The target was argininosuccinate lyase from Bacteria, in a sequence that may be only one domain of it: MRVFGKIALAAVFMSLSAQAVAEDLEFLLGNETGVEIVGFYVSHPGTGSWEENLLEGDVLPSPGEVTVTIADGRDNCEYDIRTEFADGEFFEDYNLDLCELGAYVFQ

The starting binder was an antibody Fv, its heavy chain marked H: and its light chain L:, each numbered straight through from its first residue: VH: QVQLVQSGAEVKKPGASVKVSCKASGYISTRALINWVRQAPGQGLEWMGLIQTINGKTNYAQKLQGRVTMTTDTSTSTAYMELRSLRSDDTAVYYCAREDKPTDDSYWGQGTLVTVSS VL: DIQMTQSPSSLSASVGDRVTITCKASQNVFKVLGWYQQKPGKAPKRLIYSASNLESGVPSRFSGSGSGTEFTLTISNLQPEDFATYYCQQDLDFPLTFGQGTKLEIK

This is the structural model for those sequences.
């Protein structure tokens, strides 16, 4: 039996220092569910596309973590996120503020 | 196949408001972006803003901020765009354009002519 | 705001010709660019998404290319139904913006 976490938001928000917002965004993607993550998408809320799978060619095992870097040249903070698991389940969060996100953990 | 049907043409006086509807039929994704785009006579396309159907979140073009409201009614699969304090340069055909998030499919309504005349 | 500039503003061509329309972005939009066709009295129709991907049902004589700041729409073997106005649009960042349009007329 698989255990899915619906918790999208991690314990500590840290305000970034006064860096240019148009530079890279970083956060930790954590997997504590017992099921591999096979797809992770971060897309602009103004597009109908999920854009590219940021794990393309790899999976995130459980337990496991990976640093995600958003280097798309955009100056917005809000993104839509889709996470796909090896068992066919998925989770979506819309308009998540990535400028203030430290970690995004499934458990 | 999705079809978008918009409300009929309207004639308004300066200072009035208009509310255009856009009803979707056929297969409908629960995840969509509803854009509103207008076109003044003989002019190009101008993006007005959008609304996400999943959460009602809106993004408006800066020049329209404060005058425009975009909403959805998920029970009727209808999107609305209201433009207030109308001026003669708001005379245009108003289009709704739907993009389904899962599939990135694109659909456009037939357009609604709004004429603002004194 | 990202400015989109099309050239030429208008173009005359004959059935069977090959034409190229260009779109220039004021900053890098990667491949986040669509092409639209509009016939007189009709709604626009998207032909191409993500710079080069044809919409379902669009004839293969249409093609898109480019990335970054310069994009092209090429129409080979022009047909009578291709005489229309063409627009590019970026959806990288809000506000989403269209080019000013290129009117393609029959010679």
């Amino acid at each position: 039996m698989r255990v899915f976490g619906k918790i999208a938001l991690a314990a500590v928000f840290m305000s970034l220092s006064a860096q240019a917002v148009a530079e890279d965004l970083e956060f930790l993607l954590g997997n504590e569910t017992g099921v591999e993550i096979v797809g992770f998408y971060v897309s602009h809320p103004g597009t109908g596309s999920w854009e590219e799978n940021l794990l393309e060619g790899d999976v995130l095992p459980s337990p496991g973590e990976v640093t995600v870097t958003i280097a798309d040249g955009r100056d917005n903070c809000e993104y839509d996120i889709r996470t796909e698991f090896a068992d066919g389940e998925f989770f979506e969060d819309y308009n998540l503020d990535l400028c203030e996100l430290g970690a995004y953990v499934f458990q | 196949q999705v079809q978008l049907v918009q409300s009929g043409a309207e004639v308004k006086k300066p200072g009035a408001s208009v509310k255009v509807s856009c009803k979707a039929s056929g297969y409908i994704s629960t995840r969509a972006l509803i854009n509103w785009v207008r076109q003044a006579p003989g002019q190009g396309l101008e993006w007005m803003g959008l609304i996400q159907t999943i959460n009602g979140k809106t993004n408006y073009a800066q020049k329209l901020q404060g005058r425009v409201t975009m909403t959805t009614d998920t029970s009727t699969s209808t999107a609305y765009m209201e433009l207030r304090s109308l001026r003669s340069d708001d005379t245009a055909v108003y289009y709704c354009a739907r993009e389904d998030k899962p599939t990135d499919d694109s659909y456009w309504g037939q357009g609604t002519l709004v004429t603002v005349s004194s | 705001d990202i400015q989109m500039t099309q050239s030429p503003s208008s173009l005359s061509a004959s059935v069977g010709d090959r034409v190229t329309i260009t779109c220039k972005a004021s900053q890098n939009v990667f491949k986040v660019l669509g092409w639209y066709q509009q016939k007189p009295g009709k709604a626009p129709k998207r032909l191409i998404y993500s710079a080069s991907n044809l919409e379902s049902g669009v004839p293969s004589r249409f093609s898109g290319s480019g990335s970054g700041t310069e994009f092209t729409l090429t129409i080979s073997n022009l047909q009578p139904e291709d005489f229309a106005t063409y627009y590019c649009q970026q959806d990288l960042d809000f506000p989403l913006t269209f080019g000013q349009g290129t009117k393609l007329e029959i010679k």

Every structure and every binding outcome described here was calculated by a model; none was measured in a laboratory.

The first variant carried one swap, K to Y at position H:101, in CDR-H3. It was best thought of as a downgrade to predicted binding, and a large one, so the starting design remained the running best. In that design H:K101 was modelled in a salt bridge with the target's D80, with hydrogen bonds to the side chain of S43 and the backbone of T47 and packing against G48 and W50. With Y in place, the model settled on no dependable arrangement of the complex, so no new contacts could be read. A likely reason is charge: Y is large and can form hydrogen bonds, but it has no positive charge to offer D80.

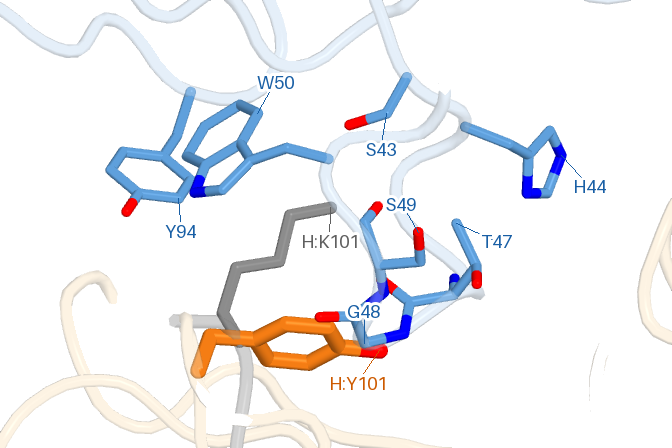
Close-up of K to Y at position H:101, laid onto the earlier design's pose, with the old side chain in gray, the new one in orange and target residues including S43, T47, G48 and W50 in blue. Throughout, dashed lines are the polar contacts of just the one model drawn; a bond that most other predictions lack is treated as absent in the text.

The second variant paired L to V at position H:33, in CDR-H1, with N to R at position H:55, in CDR-H2. The predicted consequence was much weaker binding, and the running best did not change. H:L33 had packed on the target's G46 and T47, while H:N55 had formed a hydrogen bond with N95. Neither replacement could be placed reliably. V keeps the greasy character of L in a slightly smaller form, whereas R brings both bulk and charge to a spot that had held a compact polar residue. The second change is the more drastic, which may matter here, but the pair was never separated.

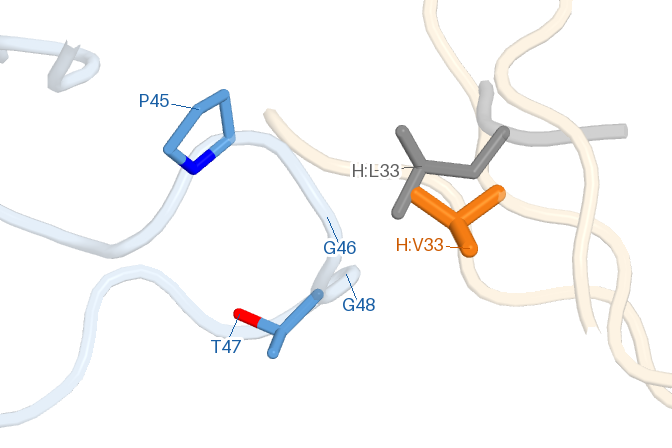
Close-up of L to V at position H:33, with the target's P45, G46, T47 and G48.

Next came L to A at position H:50, in CDR-H2, together with D to L at position H:100, in CDR-H3. Against the running best, the variant's predicted affinity was far lower, and neither swap was kept. H:L50 had packed on the target's G46; H:D100 had come only marginally near G48. Once again the model gave no trustworthy placement for the altered residues. A is much smaller than L and would be expected to cover less of G46, which may have contributed. The contacts say little about H:100, and the loss cannot be divided between the two positions.

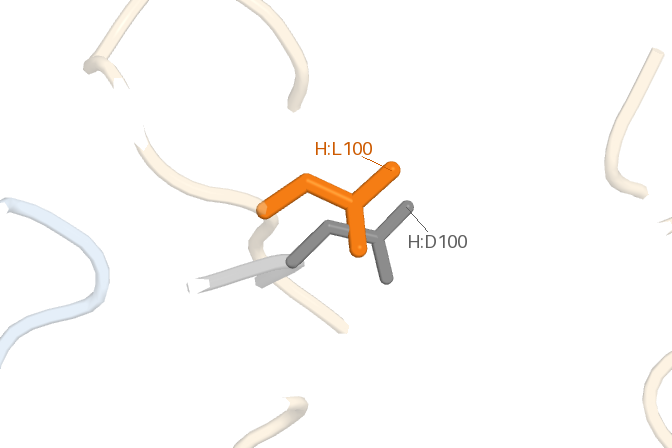
Close-up of D to L at position H:100, laid onto the earlier design's pose, where no target residue is close enough to be drawn.

The fourth variant combined L to S at position H:33 with F to N at position L:30, in CDR-L1. With both acquired, the complex was expected to be about as stable as before, so the running best was retained. H:S33 still packed on the target's G46 and added a hydrogen bond to its backbone, but the packing on T47 was gone. L:F30 had packed on D72 and G73; L:N30 came only loosely near E51's neighbor, E52. The modelled pose also shifted. H:Q52 exchanged its hydrogen bond with D80 for packing on P45 and G46, H:K101 gained packing on S49, and H:I54 and H:K57 lost their packing on Y94 and N95. The new polar contact at H:33 may have helped offset the lost packing.

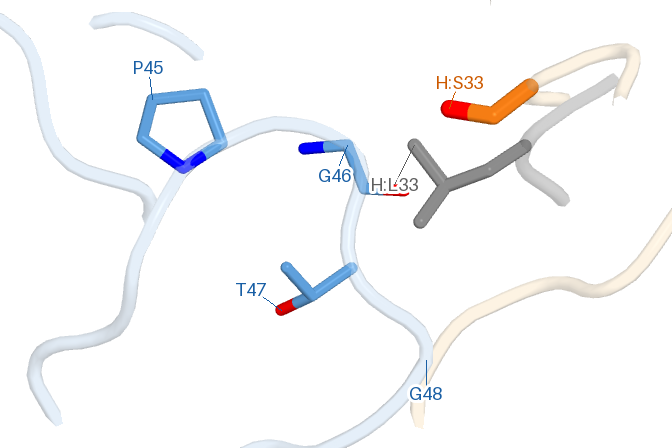
Close-up of L to S at position H:33, with the target's P45, G46, T47 and G48.

Two light-chain swaps followed: F to K at position L:30 and S to I at position L:50, in CDR-L2. Predicted binding to the target was improved, tentatively, and by a plain margin, so both swaps were carried forward into a new running best. L:K30 kept the packing on the target's D72, gave up G73 and formed a salt bridge with E51. L:S50 had made no steady contact with the target, while L:I50 packed on S49. Nearby, L:V32 gained packing on T47. On the heavy chain, H:Q52 lost its hydrogen bond to D80 and H:D104 its packing on G48. A positive charge facing acidic residues and a larger nonpolar side chain at L:50 both offer plausible reasons, but the gain belongs to the pair.

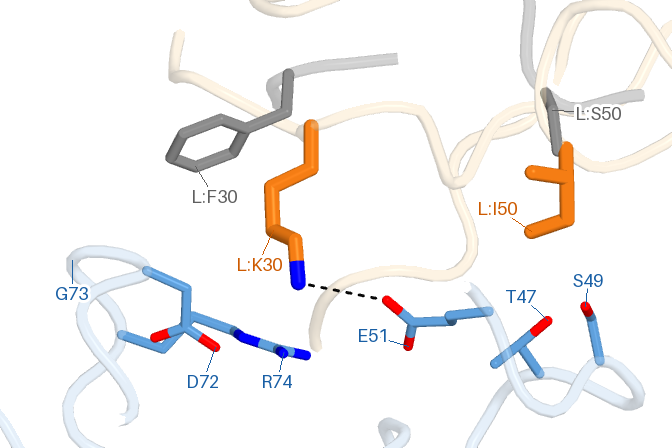
Close-up of F to K at position L:30 and S to I at position L:50, with target residues including S49, E51 and D72.

A single swap came next, Q to K at position H:52, in CDR-H2. It could be thought of as an upgrade to predicted binding, again by a plain margin, and it became part of the running best. H:Q52 had been left with a hydrogen bond to the target's N95. H:K52 kept that bond and added a salt bridge with D80, packing on P45 and a hydrogen bond to the P45 backbone. H:L33 gained packing on G48 and H:L50 regained G46, while H:R31 lost packing on Y94 and L:K30 lost its salt bridge with E51. Because this swap stood alone, the predicted gain can be assigned to it. The positive charge beside D80 is the likeliest reason.

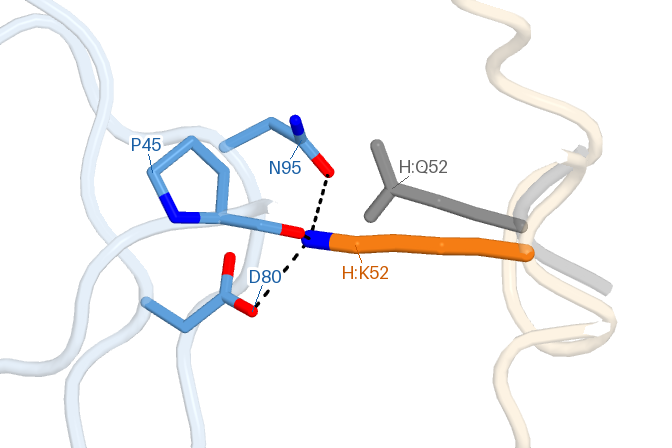
Close-up of Q to K at position H:52, with the target's P45, D80 and N95.

The seventh variant joined D to G at position H:104, in CDR-H3, with D to E at position L:91, in CDR-L3. The predicted consequence was preserved binding, with no advantage over the running best, which stood. H:D104 had sat at the margin of the target's G48, S49 and W50; H:G104 was left just at the edge of G48. L:D91 had packed on T47, and L:E91 did the same while adding a hydrogen bond to it. Elsewhere, H:L33 lost packing on G48, H:L50 on G46 and H:K52 on P45. E retains the negative charge of D, which may be why the exchange at L:91 was tolerated.

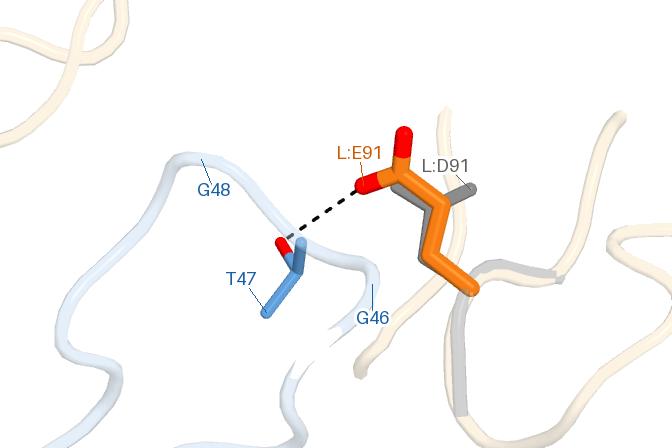
Close-up of D to E at position L:91, with the target's G46, T47 and G48.

R to S at position H:31, in CDR-H1, was then tried alone. The variant's predicted affinity was similar to that of the running best, which was left unaltered. H:R31 had formed a salt bridge with the target's E92 and packed on it, but it also lay close to R82, another positive charge. H:S31 gave up the salt bridge and made a hydrogen bond with Y94 instead, while H:K101 gained packing on S49. Losing an attraction to E92 together with a repulsion from R82 may explain why the two versions came out level.

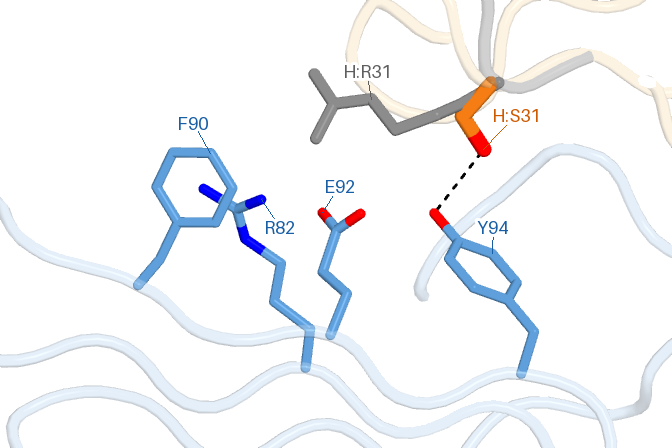
Close-up of R to S at position H:31, with the target's R82, F90, E92 and Y94.

The ninth variant carried L to Q at position H:50 and K to Y at position L:30. With these acquired, the complex was expected to be less stable, by a plain margin, and the running best was kept. H:Q50 replaced packing on the target's G46 with a hydrogen bond to that residue's backbone. L:Y30 still packed on D72 and added hydrogen bonds to the backbone of A71 and D72. Other contacts were rearranged: H:K52 moved its packing from P45 to Y94, L:V32 gained H44, and L:I2 and L:Q27 lost their contacts with R74. The local contacts at L:30 looked richer, so they do not explain the decline. Exchanging a nonpolar side chain for a polar one at H:50 may have cost more than its new bond returned.

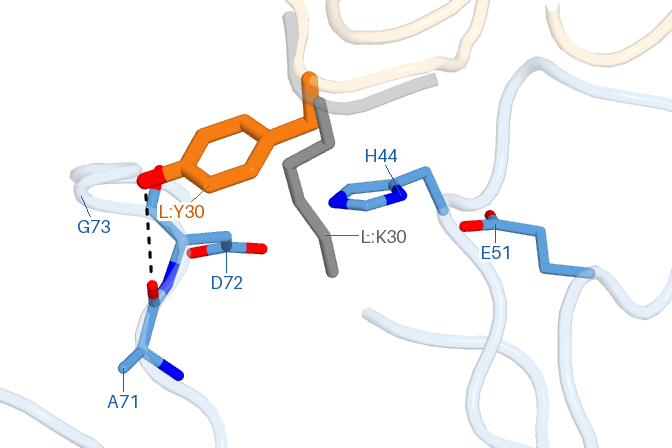
Close-up of K to Y at position L:30, with target residues including E51, A71, D72 and G73.

Position H:50 was changed again, L to F, this time with I to M at position L:50. Predicted binding was reduced, tentatively, by a plain margin, and neither swap was adopted. H:F50 packed on the target's P45 as well as G46, and L:M50 reached E51 in addition to S49. H:R31 gained a hydrogen bond to Y94, H:P102 packing on W50, and L:K30 its salt bridge with E51. Against these, H:R31 lost packing on E92, and H:L33 lost packing on both G46 and G48. The larger F may have crowded H:L33 away from its place, but the listed contacts do not settle the matter, nor do they separate the two swaps.

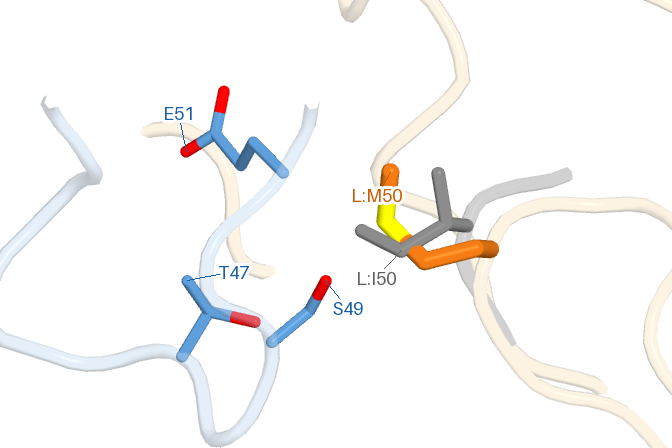
Close-up of I to M at position L:50, with the target's T47, S49 and E51.

The next pair was I to L at position L:50 and D to S at position L:93, in CDR-L3. It was best thought of as a neutral edit for predicted binding, and the running best held its place. L:L50 packed on the target's S49, as I had, and also on E51. L:D93 had packed on R74 and formed a salt bridge with it; L:S93 made no steady contact with the target. L:I2 and L:Q27 also lost their contacts with R74, while H:K101 gained packing on S49. I and L are similar in size and nonpolar character, which suits the even result at L:50. Why the lost salt bridge cost so little is not clear from the contacts.

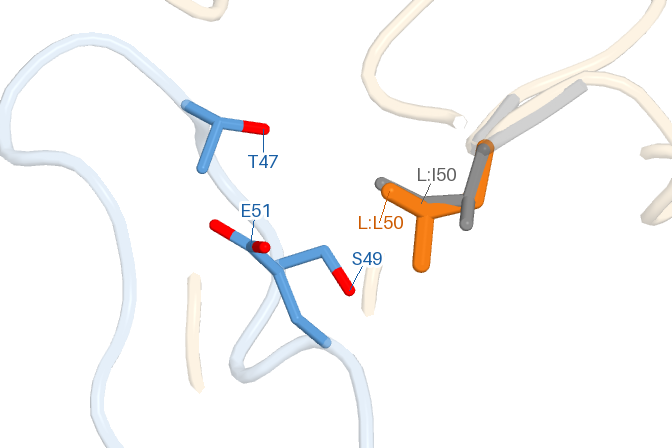
Close-up of I to L at position L:50, with the target's T47, S49 and E51.

K to N at position H:101 was then combined with D to Q at position L:91. The predicted consequence was much weaker binding, and the running best was unchanged. H:K101 had held the same set of contacts as in the starting design, including the salt bridge with the target's D80, and L:D91 had packed on T47. No reliable arrangement was found with the replacements. N is polar but shorter than K and uncharged, so it could not supply that salt bridge. This is a reasonable explanation, though the swap at L:91 may have contributed.

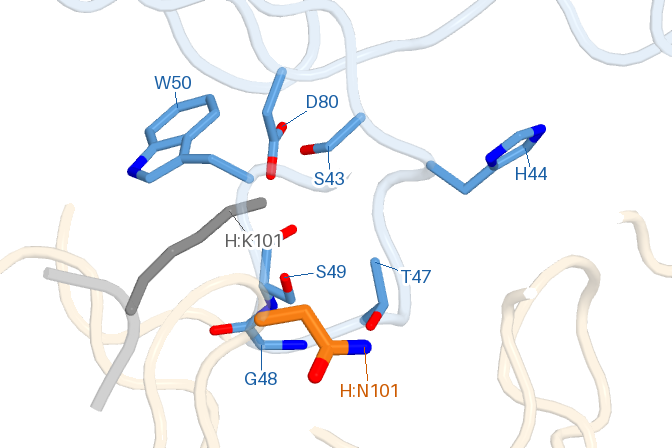
Close-up of K to N at position H:101, laid onto the earlier design's pose, with target residues including S43, T47, W50 and D80.

Another heavy-chain pair followed: I to T at position H:54, in CDR-H2, and E to K at position H:99, in CDR-H3. The variant's predicted affinity was far lower than that of the running best, and both swaps were dropped. H:I54 had packed on the target's Y94, and H:E99 had packed on G48 and formed a hydrogen bond to its backbone. The model could not place the new residues with any assurance. T is smaller and more polar than I, and K reverses the charge of E. That reversal is a plausible source of trouble, but the result belongs to both swaps together.

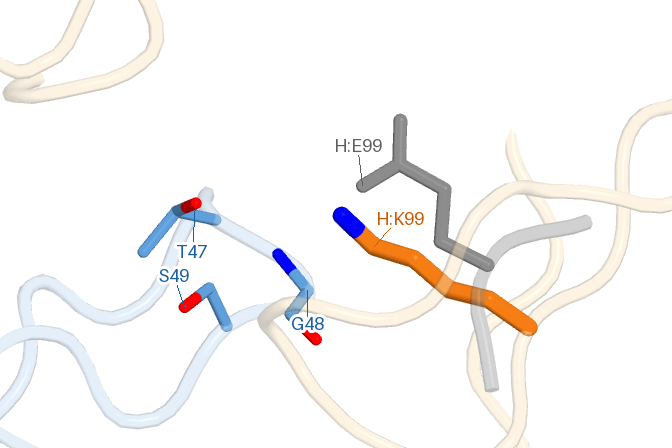
Close-up of E to K at position H:99, laid onto the earlier design's pose, with the target's T47, G48 and S49.

Two neighbors in CDR-L3 were changed next, D to E at position L:91 and L to D at position L:92. With both acquired, the complex was expected to be about as stable as before, so the running best stayed. L:E91 packed on the target's T47, bonded to it through its own backbone, and made a side-chain hydrogen bond to the G48 backbone. L:L92 had packed on H44 and R74; L:D92 gave up that packing for a salt bridge and a backbone hydrogen bond to R74. H:L33 lost T47 and G48, and H:K52 lost P45, while H:R31 gained Y94, H:K101 gained S49 and L:K30 bonded to the D72 backbone. The opposite charges at L:92 and R74 may have made up for the lost nonpolar packing.

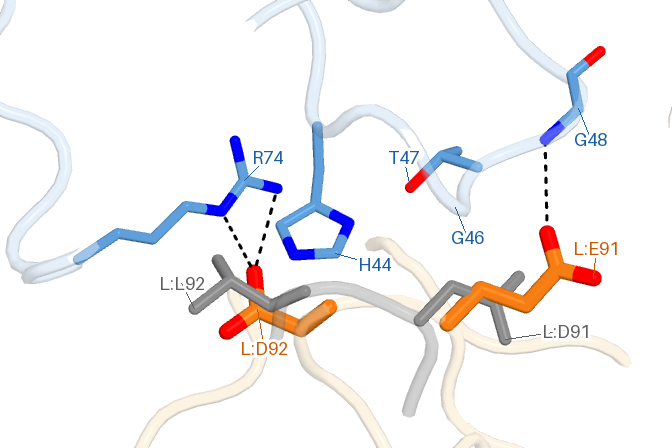
Close-up of D to E at position L:91 and L to D at position L:92, with target residues including H44, T47, G48 and R74.

The following variant paired L to N at position H:33 with K to S at position L:30. Predicted binding was unchanged, tentatively, and the running best was not replaced. H:L33 had packed on the target's G46, T47 and G48; H:N33 instead formed hydrogen bonds to the backbone of P45 and T47. L:K30 had packed on D72, but L:S30 made no steady contact. H:K52 lost its hydrogen bond to N95, and L:I2 and L:Q27 lost R74, while H:K101 gained S49 and L:L92 a backbone bond to R74. As with S earlier, polar contacts with the target's backbone may have compensated for lost packing at H:33.

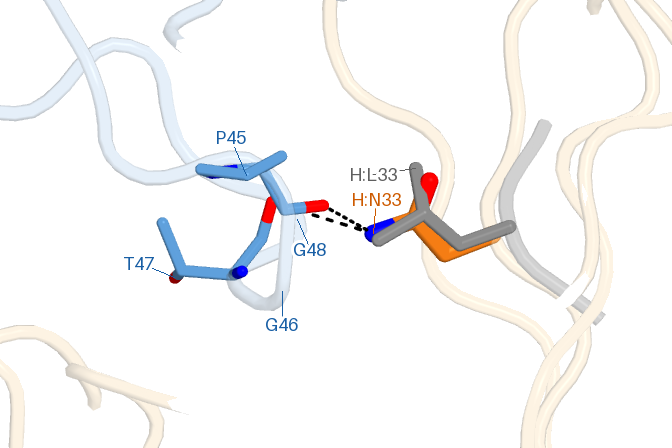
Close-up of L to N at position H:33, with the target's P45, G46, T47 and G48.

The sixteenth variant carried K to E at position L:30 and L to M at position L:92. It could be thought of as an upgrade to predicted binding, by a plain margin, and both swaps entered the running best. L:E30 still packed on the target's D72, but now lay near the like charges of E51 and D72. L:M92 kept its packing on H44 and R74, extended it to D72 and added a backbone hydrogen bond to R74. L:V32 gained H44, while H:L50 lost G46 and L:I2 and L:Q27 lost R74. The charge at L:30 does not explain the gain. The wider packing of M at L:92 is a likelier source, but the swaps were not tested apart.

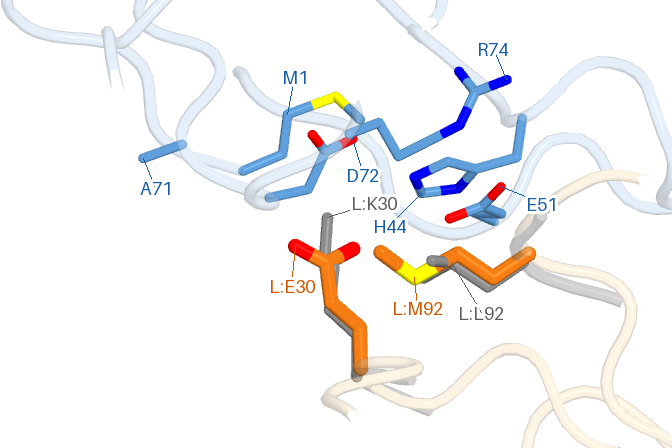
Close-up of K to E at position L:30 and L to M at position L:92, with target residues including H44, E51, D72 and R74.

That variant was the overall best, and its predicted binding was far better than the starting design's. It differed from the start by Q to K at position H:52, F to E at position L:30, S to I at position L:50 and L to M at position L:92: VH: QVQLVQSGAEVKKPGASVKVSCKASGYISTRALINWVRQAPGQGLEWMGLIKTINGKTNYAQKLQGRVTMTTDTSTSTAYMELRSLRSDDTAVYYCAREDKPTDDSYWGQGTLVTVSS VL: DIQMTQSPSSLSASVGDRVTITCKASQNVEKVLGWYQQKPGKAPKRLIYIASNLESGVPSRFSGSGSGTEFTLTISNLQPEDFATYYCQQDMDFPLTFGQGTKLEIK

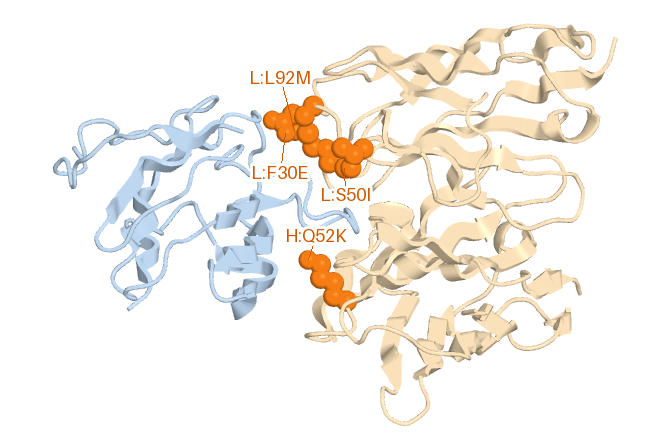
The whole final complex, with the target in pale blue, the binder in pale orange and the side chains that differ from the start as orange spheres.

For this target, the predictions favor a heavy chain that meets acidic residues with positive charge. K at H:101 is the clearest requirement: Y alone brought a large predicted loss, and N did so in company. K at H:52 is the clearest improvement, since it was tested alone and also engages the target's D80. H:K57, never varied, was modelled in a salt bridge with E78. Not every such pair seems essential, as H:R31 could become S with little predicted change.

Around the target's G46, L is the safest choice at H:50; A, Q and F all accompanied losses, though never alone. H:33 is more forgiving, since S and N held level in their pairs. V failed there only alongside R at H:55, which makes that R the stronger suspect and N the prudent choice. Keeping I at H:54 and E at H:99 is also prudent, although their joint failure does not show which matters more.

On the light chain, a nonpolar side chain suits L:50, where I arrived with a gain and L held level; M appeared only in a weaker pair. M is favored at L:92, with the doubt that it arrived beside E at L:30. Position L:30 itself follows no simple charge rule, because K and E each came with gains. At L:91, E was tolerated twice, and the salt bridge from L:D93 to R74 may be dispensable. What the predictions most advise against is removing the positive charge at H:101; trimming or adding polarity at H:50, and reversing the charge at H:99, are best avoided too, with less certainty.